# Swapping residues in a minibinder against an ArsR family regulator

The target was an ArsR family transcriptional regulator, or possibly one domain of it.

Target sequence: MIVVPDKTMKLKYSIIGAGSRILKELDTPQTVSSLWEKVRHSDEVGTFDKYVLILDFLYALGLIEFKEGLLKKVNKNDKEGQMR

Its site was a helical, largely hydrophobic surface, engaged by the first two helices of an 83-residue minibinder.

Starting binder: SSESRITILELLLSIVAVALELLSAVSSRLSLETRLEFGAMVGAKIRDIKKRFAGEEEISEEEAERTLREIKEALAEFLREKQ

Structure prediction before any mutation:
């Protein structure tokens, strides 16, 4: 059995990398639009479509939350923010 | 094999990757509103997965593949209807 590189694997790494960049730029609570303006020129994030899907991913992981119209990082001490 | 295990993290990452692959193939033919609706749908599917597998860190590879296939089909159908 020959192991063939999975094209989806490259995409998965790209999503992880862009997610890390988005988290770095989310240093203070801010709107989706404000954060987009900070990351839109990054080759890692690429497109608005990708940005939106990565936000879904980060939200699902419990790494960000949306509260009162603002995105914010989940504090490690916030026991309700953890997916695990 | 049925003994292989997939983390919920890997399942969620796979869902997002599949969603992006599907959307990228057709996004130039869709309105911004439709692309945002697709994003919301993906978010809803991911939330359903978190609820379905609450309390679990891993599931069987078979269950993960079935779940991913079901979600991919639902997402692809949405996109076909909007084109």
């Amino acid at each position: 059995m020959i192991v063939v590189p999975d094209k989806t694997m490259k995409l998965k790494y790209s999503i992880i990398g862009a997610g890390s960049r988005i988290l770095k730029e989310l240093d203070t609570p801010q709107t989706v639009s404000s954060l987009w303006e900070k990351v839109r020129h990054s080759d890692e994030v690429g497109t608005f479509d990708k940005y939106v899907l990565i936000l879904d991913f980060l939200y699902a992981l419990g790494l960000i939350e949306f509260k009162e119209g603002l995105l914010k990082k989940v504090n490690k001490n916030d026991k309700e923010g953890q997916m695990r | 094999s049925s003994e292989s295990r997939i983390t919920i993290l890997e399942l969620l990452l796979s869902i997002v990757a599949v969603a992006l692959e599907l959307l990228s193939a057709v996004s130039s033919r869709l309105s911004l509103e439709t692309r945002l609706e697709f994003g919301a749908m993906v978010g809803a599917k991911i939330r359903d997965i978190k609820k379905r597998f609450a309390g679990e860190e891993e599931i069987s590879e078979e269950e993960a593949e079935r779940t991913l296939r079901e979600i991919k089909e639902a997402l692809a159908e949405f996109l076909r209807e909007k084109q």

Target Leu11, Ile15, Ile16, Leu53 and Phe57 formed a nonpolar patch, with the charges of Lys12, Asp49 and Asp56 nearby. All structures and outcomes here came from computed predictions of the interface, not from measurements. Each step made one or more swaps in the binder and was compared with the baseline, the best design up to that point.

## Step 1: Leu12Tyr

Leu12, in the binder's first helix, lay against target Phe57. With tyrosine there, the design scored below the baseline and was dropped. The ring reached target Leu61 as well, but binder Lys50 stopped resting on target Ala60. A bulkier, more polar side chain may have shifted how the helices sat.

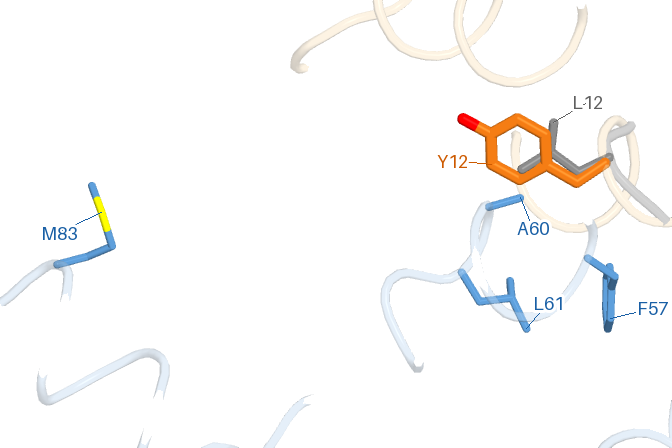
Leu12Tyr, with the old side chain in gray, the new one in orange, and target Phe57, Ala60, Leu61 and Met83 in blue. The close-ups each come from a single predicted structure, whose polar contacts are dashed; some don't hold up in repeat predictions, and the text doesn't count them.

## Step 2: Leu20Val and Leu36Phe

Leu20 in the first helix touched target Leu11, Lys50 and Leu53, while Leu36 in the second met target Phe48. The predicted effect of shrinking one and making the other aromatic was positive, and both swaps entered the baseline.

Each position kept its partners, and binder Ala19 and Glu21 gained contacts with target Leu53 and Leu11, respectively. Closer seating of the helix or aromatic pairing with target Phe48 could have been responsible, but neither swap was tested alone.

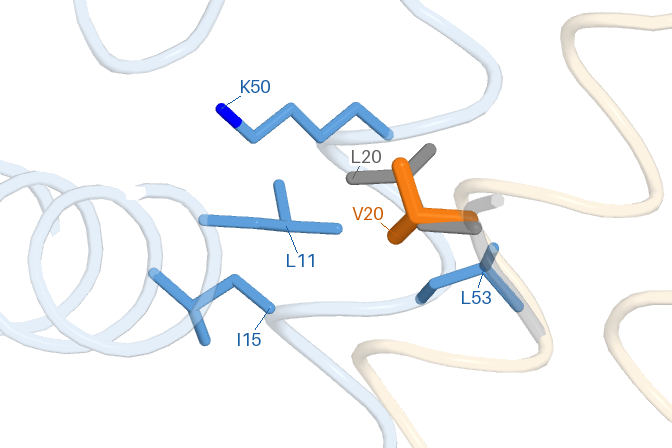
Leu20Val beside target Leu11, Ile15, Lys50 and Leu53.

## Step 3: Glu10Arg

Binder Glu10 formed a salt bridge with target Lys12. Reversing its charge was expected to hurt badly, so glutamate stayed. Arginine found no stable partner, and the likely cost was trading an attractive charge pair for two neighboring positive charges.

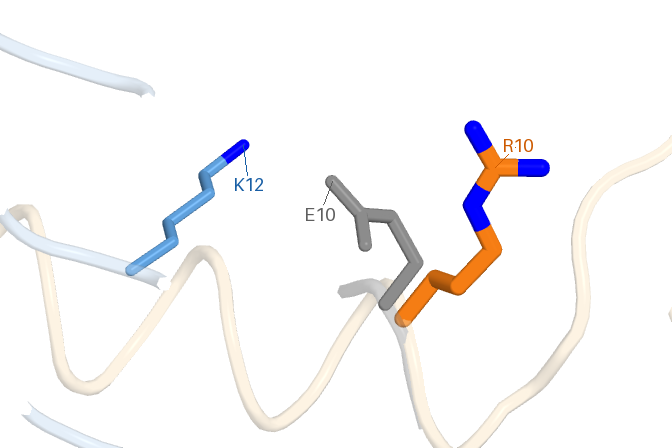
Glu10Arg and target Lys12.

## Step 4: Val20Ala and Lys50Ile

Binder Val20 sat among target Leu11, Lys50 and Leu53, and the binder's own Lys50 touched target Ala60 and hydrogen-bonded to its backbone. The double swap scored far below the baseline and was discarded. The binder could no longer be placed reliably. Too little bulk at position 20, loss of the hydrogen-bonding amine, or both may have been to blame.

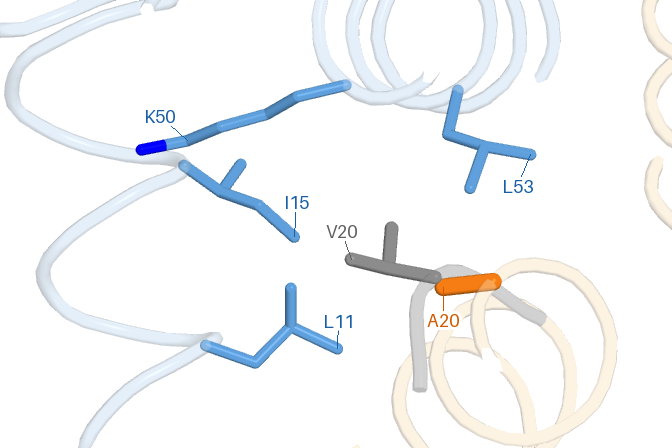
Val20Ala with target Leu11, Ile15, Lys50 and Leu53.

## Step 5: Arg35Lys

Arg35, in the binder's second helix, made a salt bridge with target Asp49. The predicted effect of lysine was strongly negative, and arginine was retained. Yet the bridge survived, binder Ser27 added a hydrogen bond to the same aspartate, and binder Lys50 reached target Met83. The contacts did not explain this result.

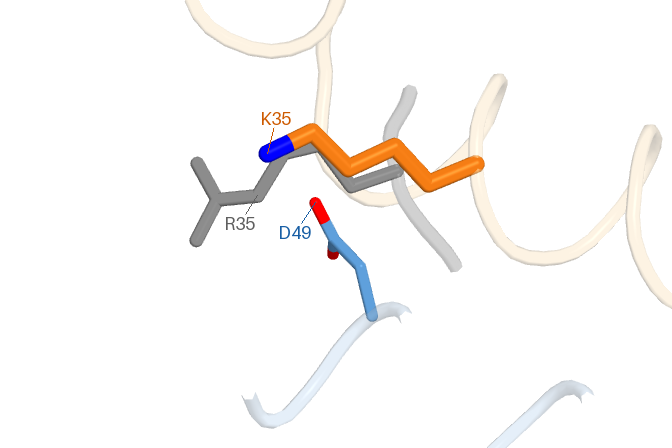
Arg35Lys next to target Asp49.

## Step 6: Ala19Asp

The methyl group of binder Ala19 rested on target Leu53. Aspartate scored far below the baseline and was not kept. No dependable model of the complex emerged, plausibly because a carboxylate pressed against leucine would give up water without gaining a polar partner.

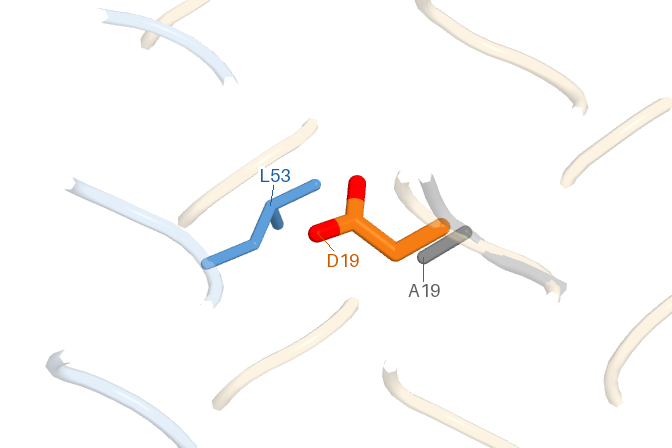
Ala19Asp near target Leu53, with the variant laid onto the earlier design's pose.

## Step 7: Ser14Ala and Leu23Met

In the first helix, Ser14 hydrogen-bonded to target Lys12 and Leu23 leaned on target Asp49. Together the swaps had a roughly neutral predicted effect, leaving the baseline unchanged. Alanine only grazed the lysine, and methionine kept the aspartate contact. The serine's hydrogen bond therefore seemed dispensable, unless methionine compensated for it.

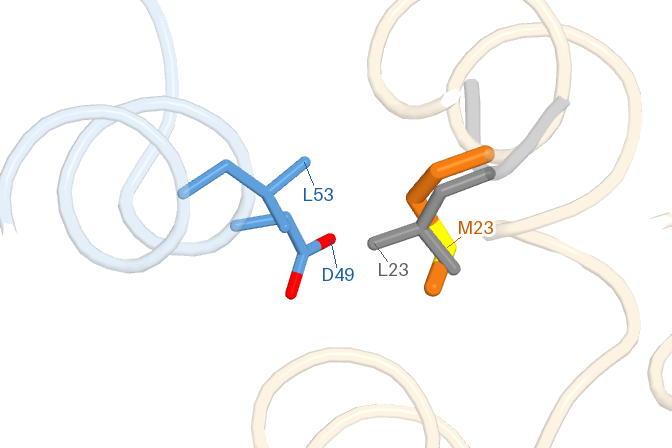
Leu23Met with target Asp49 and Leu53.

## Step 8: Glu10Pro, Arg35Lys and Glu56Ile

Binder Glu10 and Arg35 paired with target Lys12 and Asp49, respectively, whereas Glu56, in a binder loop, had no lasting target contact. This combination was expected to hurt severely and was set aside.

Lys35 held its salt bridge, but Pro10 made none. Despite some new contacts elsewhere, binder Leu9 and Leu12 came away from target Phe57, and Leu9 also left target Leu61. Proline may have distorted the first helix besides removing the charge, though Arg35Lys had already been costly alone.

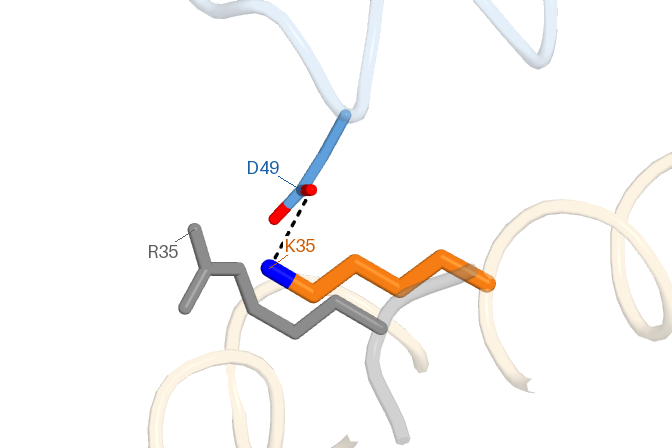
Arg35Lys, one of this step's swaps, with target Asp49.

## Step 9: Gly43Lys

Gly43, in the second helix, made a backbone hydrogen bond to target Asp56. Adding a lysine side chain had a large negative predicted effect, so glycine remained. Lys43 touched target Tyr59, but binder Arg47 lost that contact and binder Leu12 lost target Phe57. The helix probably approached too closely here to accommodate a long side chain.

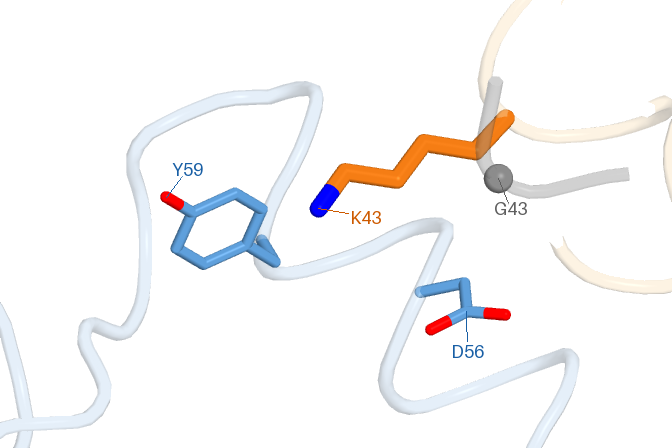
Gly43Lys beside target Asp56 and Tyr59.

## Step 10: Val16Ile and Phe38Leu

Binder Val16 nestled among target Ile15, Leu53 and Phe57, while binder Phe38 just brushed the same leucine. The variant scored far below the baseline and went no further. Ile16 kept valine's partners, and Leu38 had no persistent target contact. Crowding at position 16 or poorer packing within the binder was possible, but the contacts settled neither.

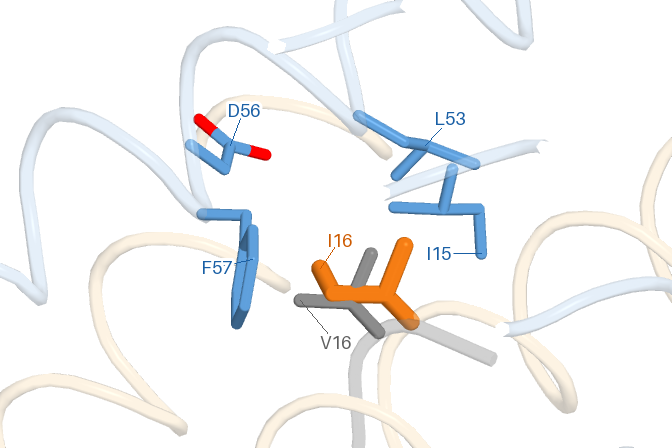
Val16Ile among target Ile15, Leu53, Asp56 and Phe57.

## Step 11: Ala17Ile

Ala17, in the first helix, faced target Leu11. Isoleucine was expected to hurt greatly, and alanine stayed. The larger side chain also reached target Lys12 and Ile15, while binder Ser14 lost its hydrogen bond to that lysine. Since step 7 had tolerated losing this bond, crowding seemed the likelier cause.

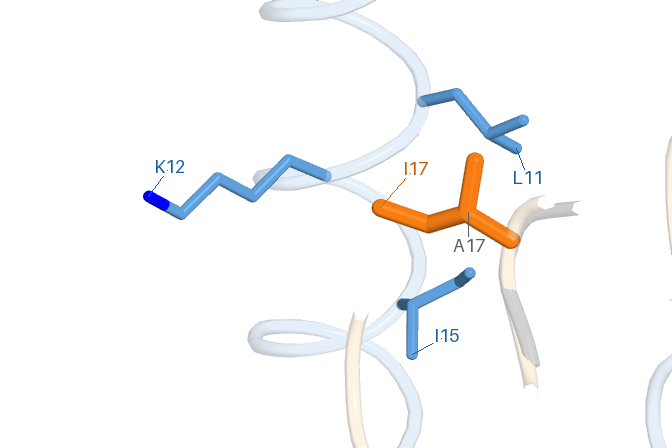
Ala17Ile with target Leu11, Lys12 and Ile15.

## Step 12: Leu9Phe

Leu9, early in the first helix, contacted target Phe57 and Leu61. The phenylalanine variant scored above the baseline and replaced it. Its ring kept both partners and extended to target Ile16. This swap was made alone, so the gain belonged to it, probably through fuller coverage of the hydrophobic patch.

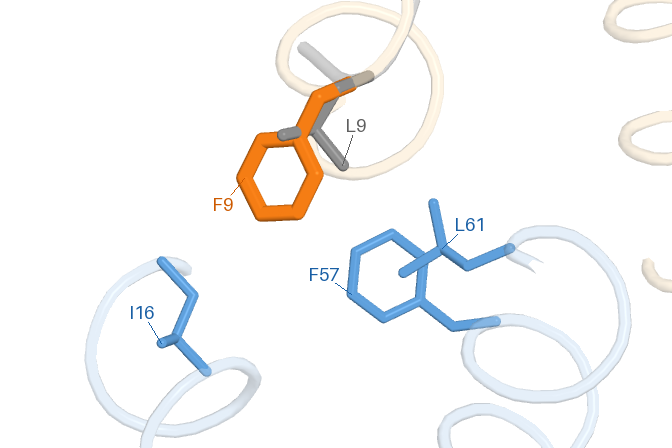
Leu9Phe beside target Ile16, Phe57 and Leu61.

## Step 13: Val16Tyr and Leu68Ala

Binder Val16 lay against target Ile15, Leu53 and Phe57, and Leu68, in the third helix, touched target Ile2. The predicted effect was strongly negative, and neither swap was adopted. The binder's placement became uncertain. Tyrosine may have been too large for the center of the interface, although shortening Leu68 could also have loosened the binder's fold.

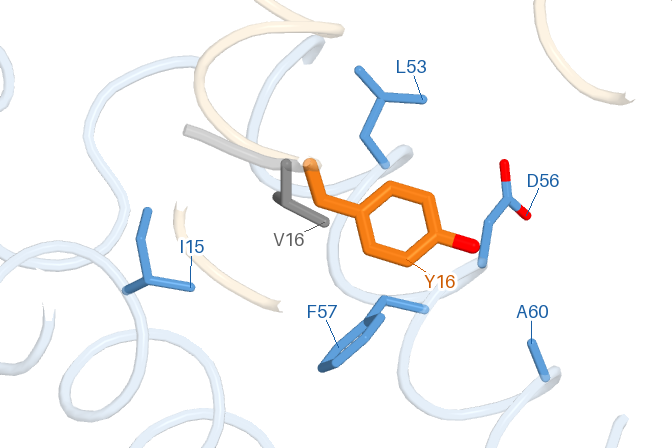
Val16Tyr with target Ile15, Leu53, Asp56, Phe57 and Ala60.

## Step 14: Val20Leu, Ile46Leu and Glu56Lys

Binder Val20 met target Leu11, Lys50 and Leu53, and Ile46 in the second helix met target Asp56 and Ala60. Loop residue Glu56 had no regular target partner. Together the swaps were expected to help, and all three were carried forward.

Both leucines kept the existing partners, binder Lys56 stayed unengaged, and binder Ala19 lost touch with target Leu53. The contacts offered no clear explanation, though leucine generally suits a helix better than beta-branched residues do. Its return at position 20 also cautioned against crediting valine for step 2.

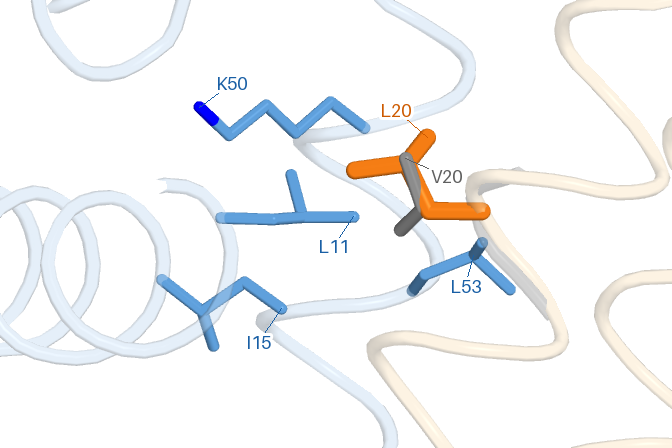
Val20Leu among target Leu11, Ile15, Lys50 and Leu53.

## Step 15: Glu10Gln, Leu13Asn and Phe36Tyr

Binder Glu10 paired with target Lys12, binder Leu13 lay across target Lys12, Ile15, Ile16 and Phe57, and binder Phe36 met target Phe48. Swapping all three scored far below the baseline, which stood. No trustworthy bound arrangement was found. Losing the charge and putting an amide into the nonpolar center were both plausible causes, inseparable from any effect of the tyrosine.

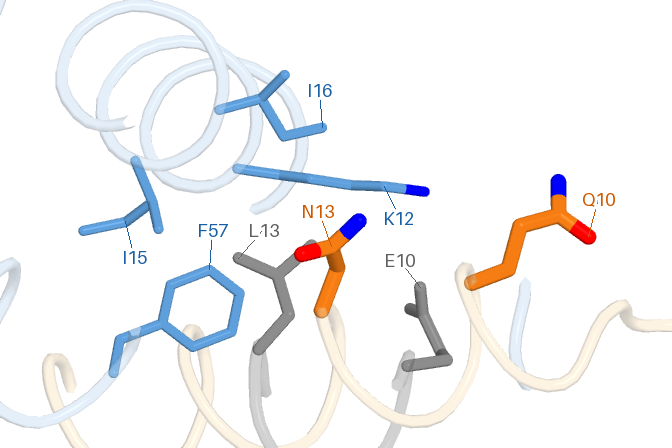
Leu13Asn and Glu10Gln with target Lys12, Ile15, Ile16 and Phe57.

## Step 16: Ser1Asn, Ala17Val and Thr34Ala

Binder Ala17 touched target Leu11, while Ser1 at the chain's start and Thr34 in the second helix made no sustained target contact. The variant scored about level with the baseline and was not adopted. Val17 added target Lys12 without reaching target Ile15 as isoleucine had, suggesting room for only modest growth.

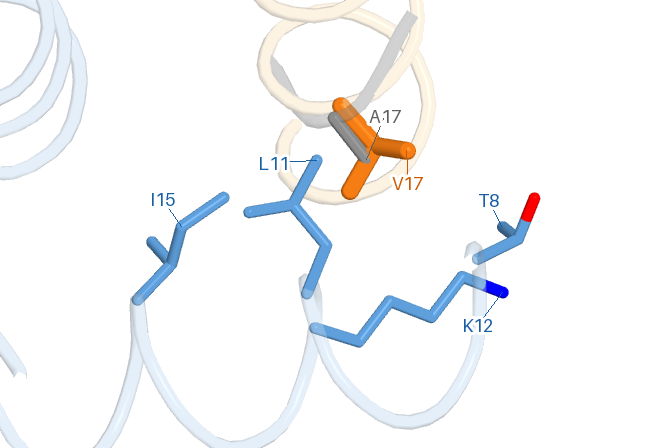
Ala17Val near target Thr8, Leu11, Lys12 and Ile15.

## The resulting design

The best design came from step 14 and scored far above the start, with a confidently predicted interface. It carried Leu9Phe, Leu36Phe, Ile46Leu and Glu56Lys, position 20 having returned to leucine.

Final binder: SSESRITIFELLLSIVAVALELLSAVSSRLSLETRFEFGAMVGAKLRDIKKRFAGKEEISEEEAERTLREIKEALAEFLREKQ

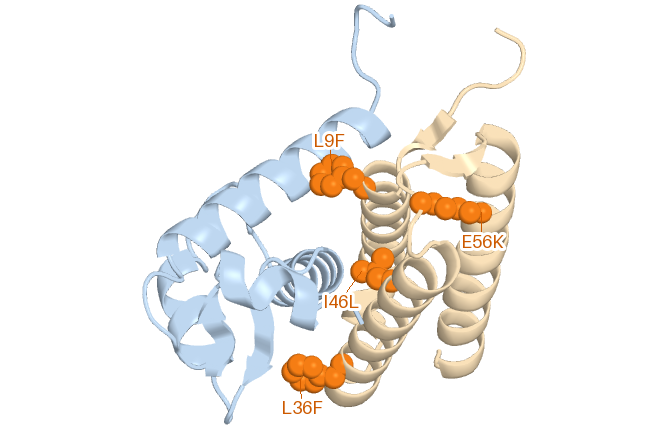
The final complex, with the target in pale blue, the binder in pale orange, and side chains that differ from the start as orange spheres.

## What this target wanted from a binder

The predictions favored a hydrophobic first-helix face of Phe9, Leu12, Leu13, Val16 and Leu20, spanning the target from Leu11 and Leu53 to Phe57 and Leu61. Phenylalanine at binder position 9 was the only individually demonstrated gain, and position 20 accepted leucine or valine. On the second helix, Phe36 against target Phe48 and Leu46 against target Asp56 and Ala60 were favored only as parts of combinations.

Around that core, the models preferred binder Glu10 opposite target Lys12, arginine over lysine at position 35 opposite target Asp49, and Gly43 close to target Asp56. They disfavored tyrosine at binder position 12, isoleucine at 17, aspartate at 19 and lysine at 43. Less certainly, because other swaps accompanied them, they also argued against a polar residue at 13, anything larger than valine at 16, and alanine at 20.